The target was a polyhydroxyalkanoic acid system family protein from Limnohabitans sp. Rim8.

Its sequence: MADIEIHRPHGLDLARAQGLAQEWLAQAQNDWGMLCTHSTLAGQDTVTFERVGAKGVLQVDATHFDMHISLGFLLRAYKKKIEETINRNLDEALGRLA

The starting nanobody, numbered sequentially along the chain: QVQLVESGGGSVQAGGSLRLSCAASGNISRFNVVGWFRQAPGKEREGVAALTVGDGSTYYADSVKGRFTVSLDNAKNTVYLQMNSLKPEDTALYYCAALRLLAGGWFPPGQVYIYWGQGTQVTVSA

Computed backbone of the complex, before any changes:
């Protein structure tokens, strides 16, 4: 079971939503040192990501971002703050594009 | 450089108690979470107890709840694990661990560092 589950409508066309996910993927790989995979099937993008203390999946389709995150033992102490930070960052990103 | 050094391990009969110590070489208040892991022979390392440095809140594995207590002495830069009512299943190499979060990026938090001690052996005889 995931420790954090986010199901967020984005209000963008699919290409812009995919663009936002691609920007996140690049940042995760280049700035945060994550191991990531990316695939696209039938209009849904799936990004897996893994680093010390956390792993998860981001899925992007025509209507939503869906994120599922599992946290290692030490990071679970910060579960609520991590979730709040993700939602805040997502609000900011969607506000800039909307 | 941060170093974590465990002590207090040893052999004890089932039902007994031990207190582990973890001395940090640097300022322990720089960490967000400190805690304890253990690894029994042939098993993966598992989390045992954790303490959030800022507010002192604690988190325990189900298998040790009510028997183990994690605590922090900031003045001594030392994390403790009080282990009561020990069982043979608690036999393991116990590691101190500390986590530091650096702010950044979109998600997850920018950088996460986990620092590990070398471990101290706990053996519980039936």

Every structure and binding effect here was predicted by computer, and none was measured.

We begin with F107Y in the binder's CDR3, where the phenylalanine lay against the target's F49, I69, I82 and I86. The variant ranked about level with the starting design, which stayed on as the parent, the design to beat. The tyrosine gave up target I82 and reached W24 and M34, so this hydrophobic patch apparently accommodated a hydroxyl without rewarding it.

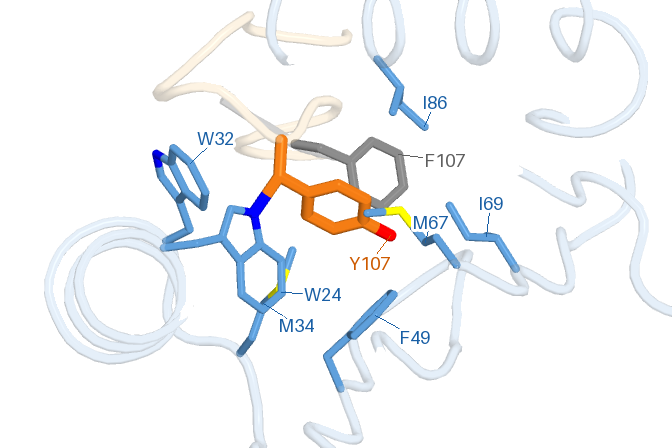
F107Y, with the old side chain in gray, the new one in orange, and target residues including F49, I69 and I86 in blue. The close-ups each come from a single predicted structure, whose polar contacts are dashed; the text goes by what most predictions agree on, which may be fewer bonds.

The second step was L101I+W106L+F107S. Binder L101 touched target L75 and Y78, F107 filled the patch just described, and W106 met target W24, W32, M67, N89 and L90. Predicted binding hardly moved, and the parent was kept. Yet I101 held only target Y78, L106 had no lasting partner, and S107 merely grazed W32. The contacts do not explain why losing so much cost so little.

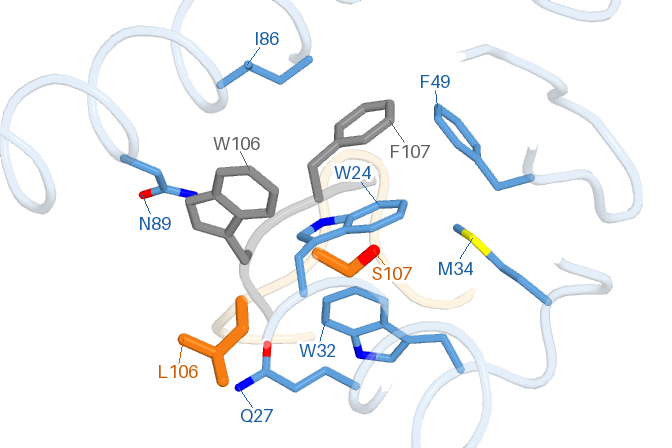
W106L and F107S, near target W24, W32, F49 and N89.

Next came W106F+P109F+G110A. Besides that tryptophan, it replaced a proline resting on target I82 and a glycine whose backbone hydrogen-bonded to target R51. This design was predicted to bind far better and became the parent. F106 stayed by target W24, N89 and L90, F109 spread across M34, F49, A54, I69 and I82, and A110 added A28 and W32 while keeping the R51 bond. Filling hydrophobic space at 109 is an attractive explanation, though the three substitutions share the credit.

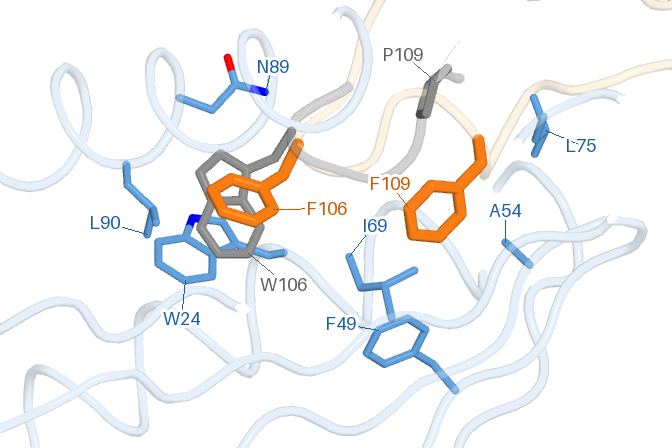
W106F and P109F, among target W24, F49, A54, I69 and L90.

In T52W+F106T+V112E, the CDR2 threonine had touched target Y78 and bonded to the backbone of A77, F106 had occupied the site by W24, and V112 had leaned on R51 and V52. The variant ranked far lower and was dropped. It could not be placed reliably on the target, so there were no new contacts to show which substitution did the harm.

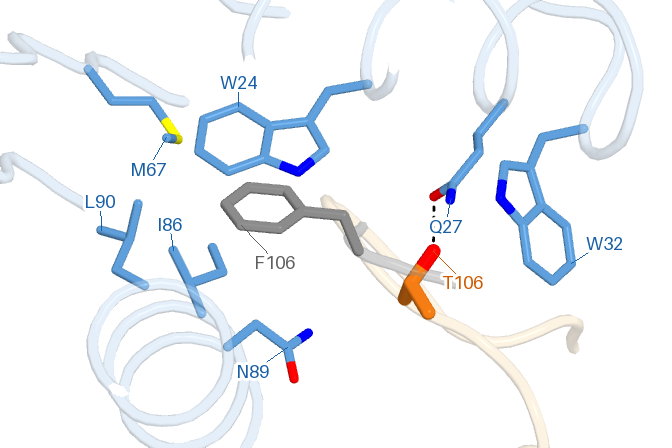
F106T, with target W24, M67, I86, N89 and L90.

Step five, A50S+F106I+V112I, revisited those two CDR3 positions and changed a CDR2 alanine that touched target F73. By the model it was about as likely to bind as the parent, which stayed. S50 added target L74, I106 retained W24 and N89, and I112 met R51 and G53 without the backbone bond. In this combination, an aromatic ring at 106 seemed dispensable.

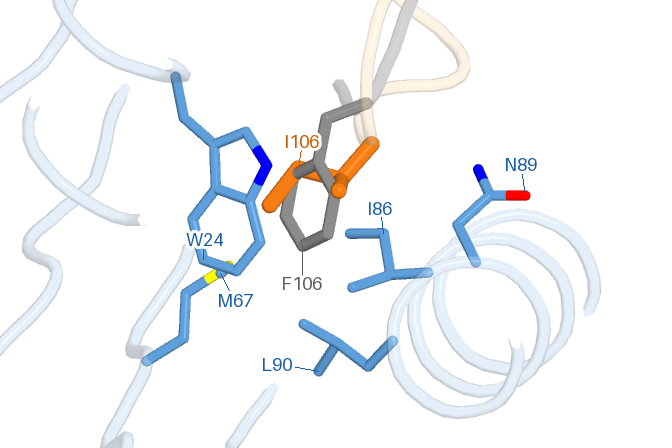
F106I, beside target W24, N89 and L90.

Then came T52K+V112A, replacing the threonine by target A77 and Y78 and the valine by R51 and V52. The pair ranked higher and was carried forward. K52 lay along target A77 and Y78, while A112 kept just the backbone bond to R51. Binder Y59 traded its hydrogen bond to target R76 for bonds to the backbone of F73 and L74, and binder I114 picked up V52. The gain may have come from this resettling, but neither substitution was tested alone.

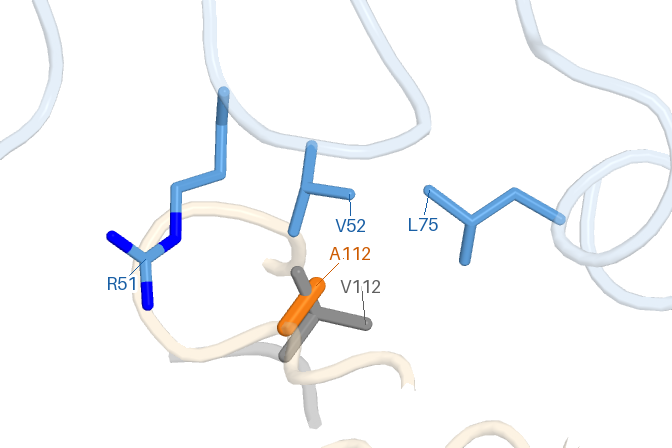
V112A, near target R51, V52 and L75.

L101H+I114Y changed two aliphatic CDR3 residues, the leucine on target L75 and Y78 and the isoleucine on V52 and L74. The result was expected to be a far weaker binder, and the parent stood. No trustworthy complex emerged. Perhaps these greasy surfaces suited polar rings poorly, although that is an inference from chemistry alone.

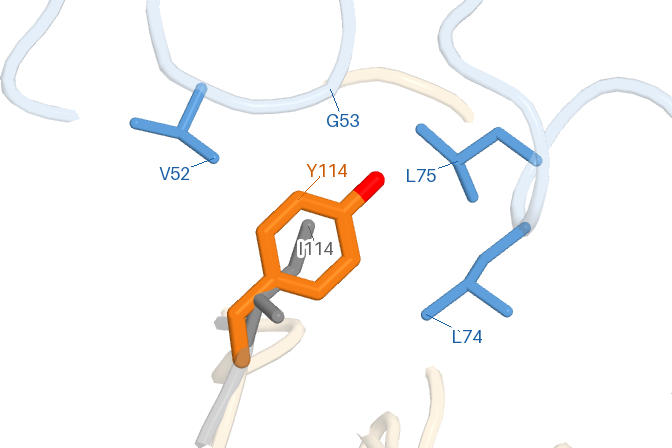
I114Y, with target V52, G53, L74 and L75.

The eighth step was A50Q+A97L+Y113I. Binder A50 sat against target F73, whereas A97 only brushed L74, and Y113 brushed R51 and V52. It ranked far lower and was set aside. Q50 gained a bond to the backbone of target F73 and L97 reached L74, but I113 had no stable contact and binder Y59 lost its bonds to the target backbone. Larger side chains in place of the alanines may have crowded that corner.

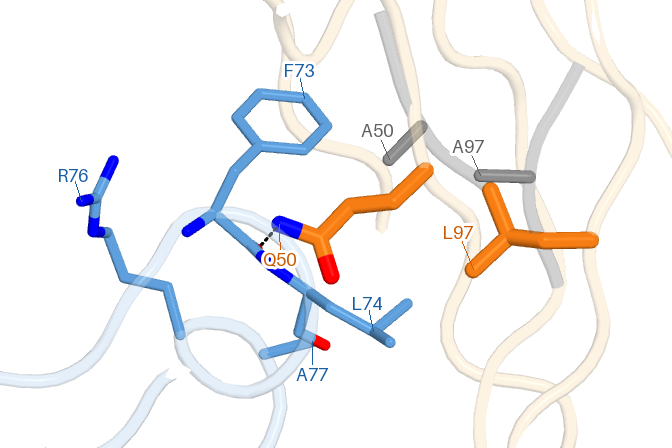
A50Q and A97L, by target F73, L74, R76 and A77.

A103S altered a CDR3 residue with no persistent target contact. Predicted binding was essentially unchanged, so the alanine stayed. The serine found no partner either, as one would expect of a position that contributed little to the interface.

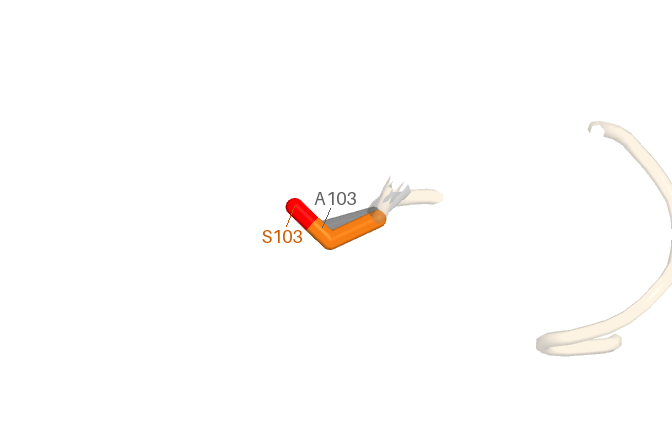
A103S, with no target residue close enough to draw.

In L101T+F107V+P108V, the leucine had touched target L75 and Y78, and the proline I82, T85 and I86. F107 by now lay among target W24, L25, M34, F49 and M67. The variant was predicted to bind far worse and was discarded. T101 lost its hold, V107 reached only target W32 and M34, and V108 only T85. Thinner hydrophobic coverage is a plausible cause, although shrinking 107 had been tolerated in the starting design.

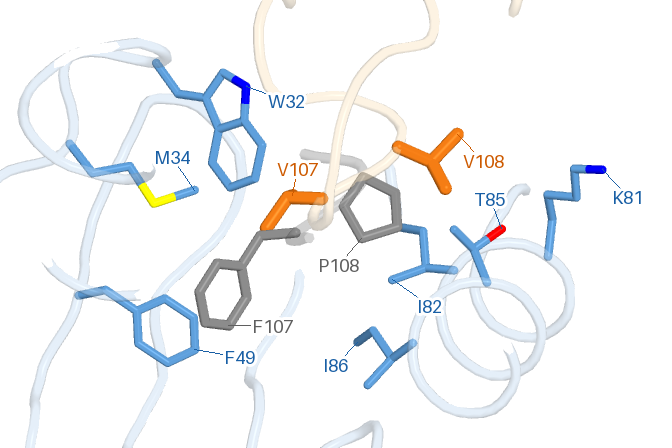
F107V and P108V, near target W32, M34, F49 and T85.

Step eleven was Q111G, at a CDR3 glutamine that lay against target W32 and hydrogen-bonded to it. The model made this design more likely to bind, and it became the parent. The glycine scarcely reached W32, but binder L102 now touched that tryptophan and the backbone of binder G104 bonded to it. The backbone of binder F106 also gained a bond to target Q27. Removing the side chain probably let the loop settle around W32, outweighing lost contacts with target I86 and F49.

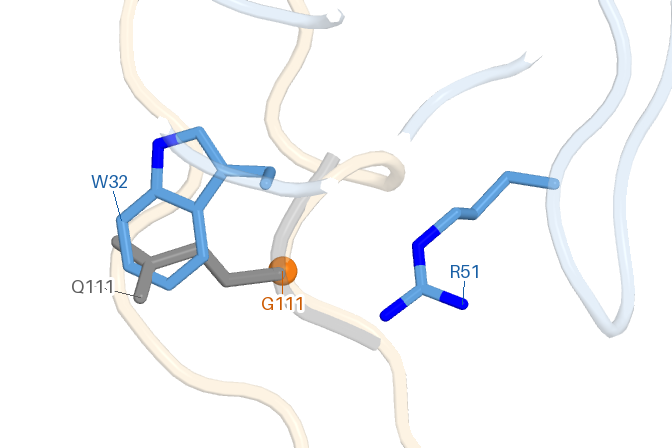
Q111G, beside target W32 and R51.

N32P+V33I+F109V involved both CDR1 and CDR3. Binder N32 hydrogen-bonded to target Y78, V33 touched L74 and Y78, and F109 covered F49, A54, I69 and I82. The combination ranked far below the parent and went no further. I33 kept the same partners, but P32 lost the hydrogen bond and V109 fell short of target F49 and I69. Either loss could have mattered, as could proline's constraint on the backbone.

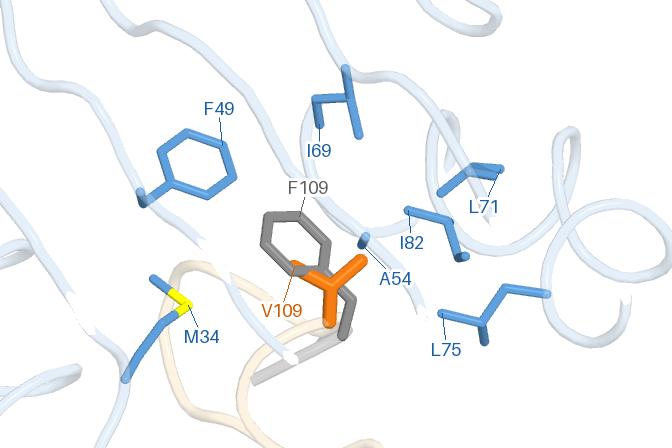
F109V, among target F49, A54, I69 and I82.

G104A+G111K gave side chains to two glycines, the first bonded to target W32 and the second just within its reach. A far weaker binder was predicted, so both glycines stayed. A104 lost the bond, K111 only skimmed target D31 and R51, and binder L102 came off W32. The bond from binder F106 to target Q27 went too. The contacts gained with Q111G were thus undone, suggesting that this loop needed glycine's small size or flexibility at one or both positions.

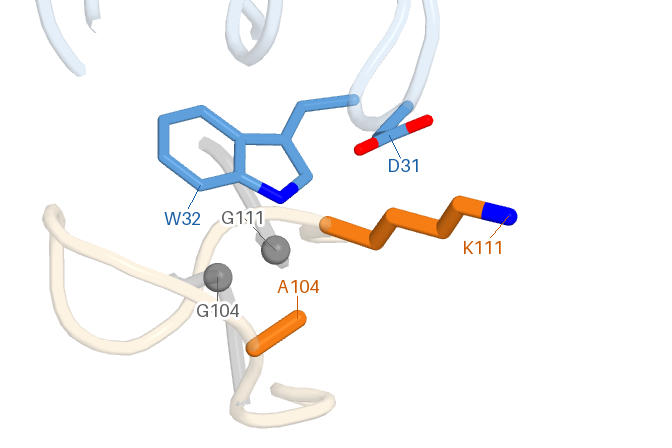
G104A and G111K, near target D31 and W32.

Next was F106Y+P108F+F109Y. In the parent, F106 met target W24, N89 and L90, P108 rested on the helix bearing I82, T85 and I86, and F109 occupied the patch around F49 and I69. This variant was far less likely to bind, by the model, and was not kept. Its placement was too uncertain to interpret, though burying hydroxyls and replacing a rigid proline could each be costly.

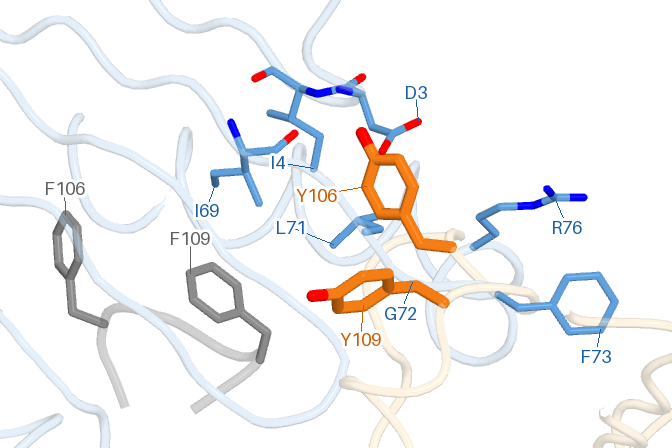
F109Y and F106Y, with the variant laid onto the parent's pose, near target I4, I69, L71 and F73.

F106W restored the starting residue in place of the phenylalanine that touched target W24, N89 and L90 and bonded through its backbone to Q27 and N89. It ranked far lower, and phenylalanine remained. The tryptophan reached target M67 but lost L90 and the Q27 bond, while binder G104 lost its bond to W32. Here one substitution was responsible, and the larger ring probably no longer fitted the loop as it now lay.

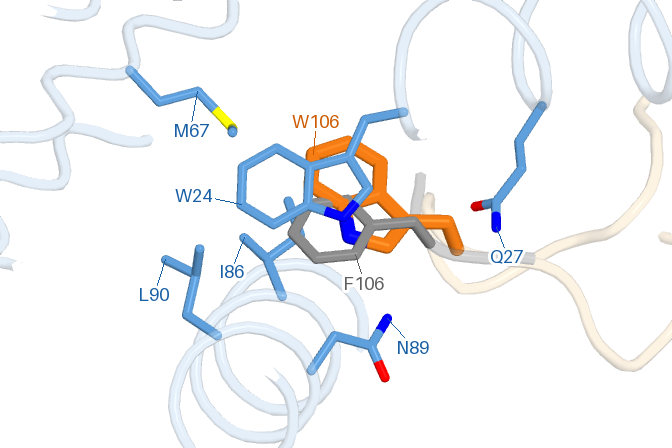
F106W, with target W24, Q27, M67, N89 and L90.

L99W+P108M+I114F enlarged three CDR3 residues: the leucine on target L74 and L75, the proline on I82, T85 and I86, and the isoleucine on V52 and L74. It was predicted to bind worse, leaving the parent in place. W99 added target Y78 and a bond to the L74 backbone, M108 exchanged I86 for Y78 and K81, and F114 added R51 and L75. However, binder L101 lost target L75 and Y78, and binder G104 lost its W32 bond. The added bulk seemed to displace useful neighbours.

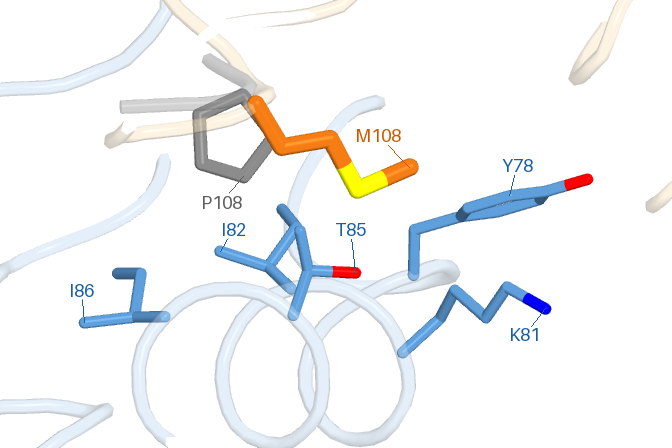
P108M, along target Y78, K81, I82, T85 and I86.

In A98M+F106Y+A112D, binder A98 had hardly reached target L74, F106 had sat by W24, N89 and L90, and A112 had made the backbone bond to R51. The design ranked far lower and was not adopted. D112 formed a salt bridge with target R51 in place of that bond, M98 found no steady partner, and Y106 kept only N89. Binder L102 and G104 also let go of W32. The charge pair apparently could not offset the disturbed loop.

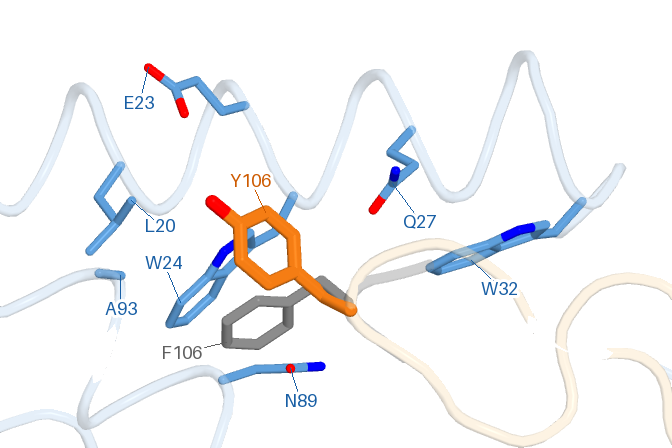
F106Y, near target W24, Q27, W32 and N89.

The best design overall carried T52K+W106F+P109F+G110A+Q111G+V112A. It was predicted to bind far better than the start, with a confidently modelled interface.

Its sequence: QVQLVESGGGSVQAGGSLRLSCAASGNISRFNVVGWFRQAPGKEREGVAALKVGDGSTYYADSVKGRFTVSLDNAKNTVYLQMNSLKPEDTALYYCAALRLLAGGFFPFAGAYIYWGQGTQVTVSA

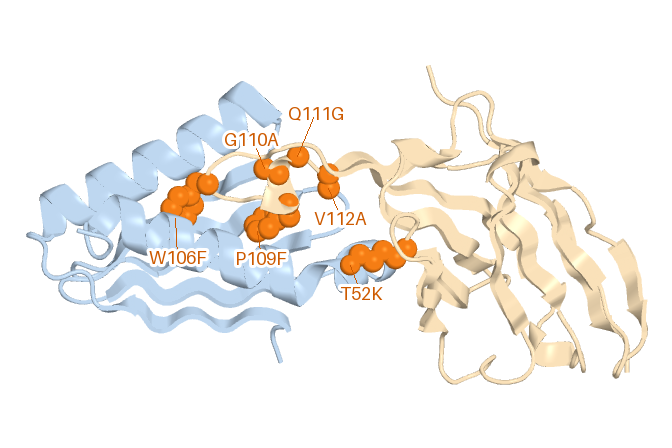
The whole final complex, with the target in pale blue, the binder in pale orange, and side chains that differ from the start as orange spheres.

So what did this target want? The predictions favored a hydrophobic CDR3 with closely fitted side chains: phenylalanine at 106 by target W24, N89 and L90, phenylalanine at 107 by L25 and M34, proline at 108 on the I82 helix, and phenylalanine at 109 by F49 and I69. They favored small residues nearby, with glycines at 104 and 111 around target W32, and alanines at 110 and 112 whose backbones bonded to R51.

Around target F73, L74, L75 and Y78, the favored design kept binder V33, F37, A50, L99, L101 and I114 as a nonpolar surface, with K52 alongside and hydrogen bonds from N32 and Y59.

The clearest things to avoid in the remodelled loop, each compared in isolation, were tryptophan at 106 and glutamine at 111. Tyrosine at 106, polar residues at 101, acids at 112, valine at 109 and replacements for P108 also fared poorly, but only in combinations. Extra contacts did not improve predicted binding when they came at the expense of the loop's fit and its backbone hydrogen bonds.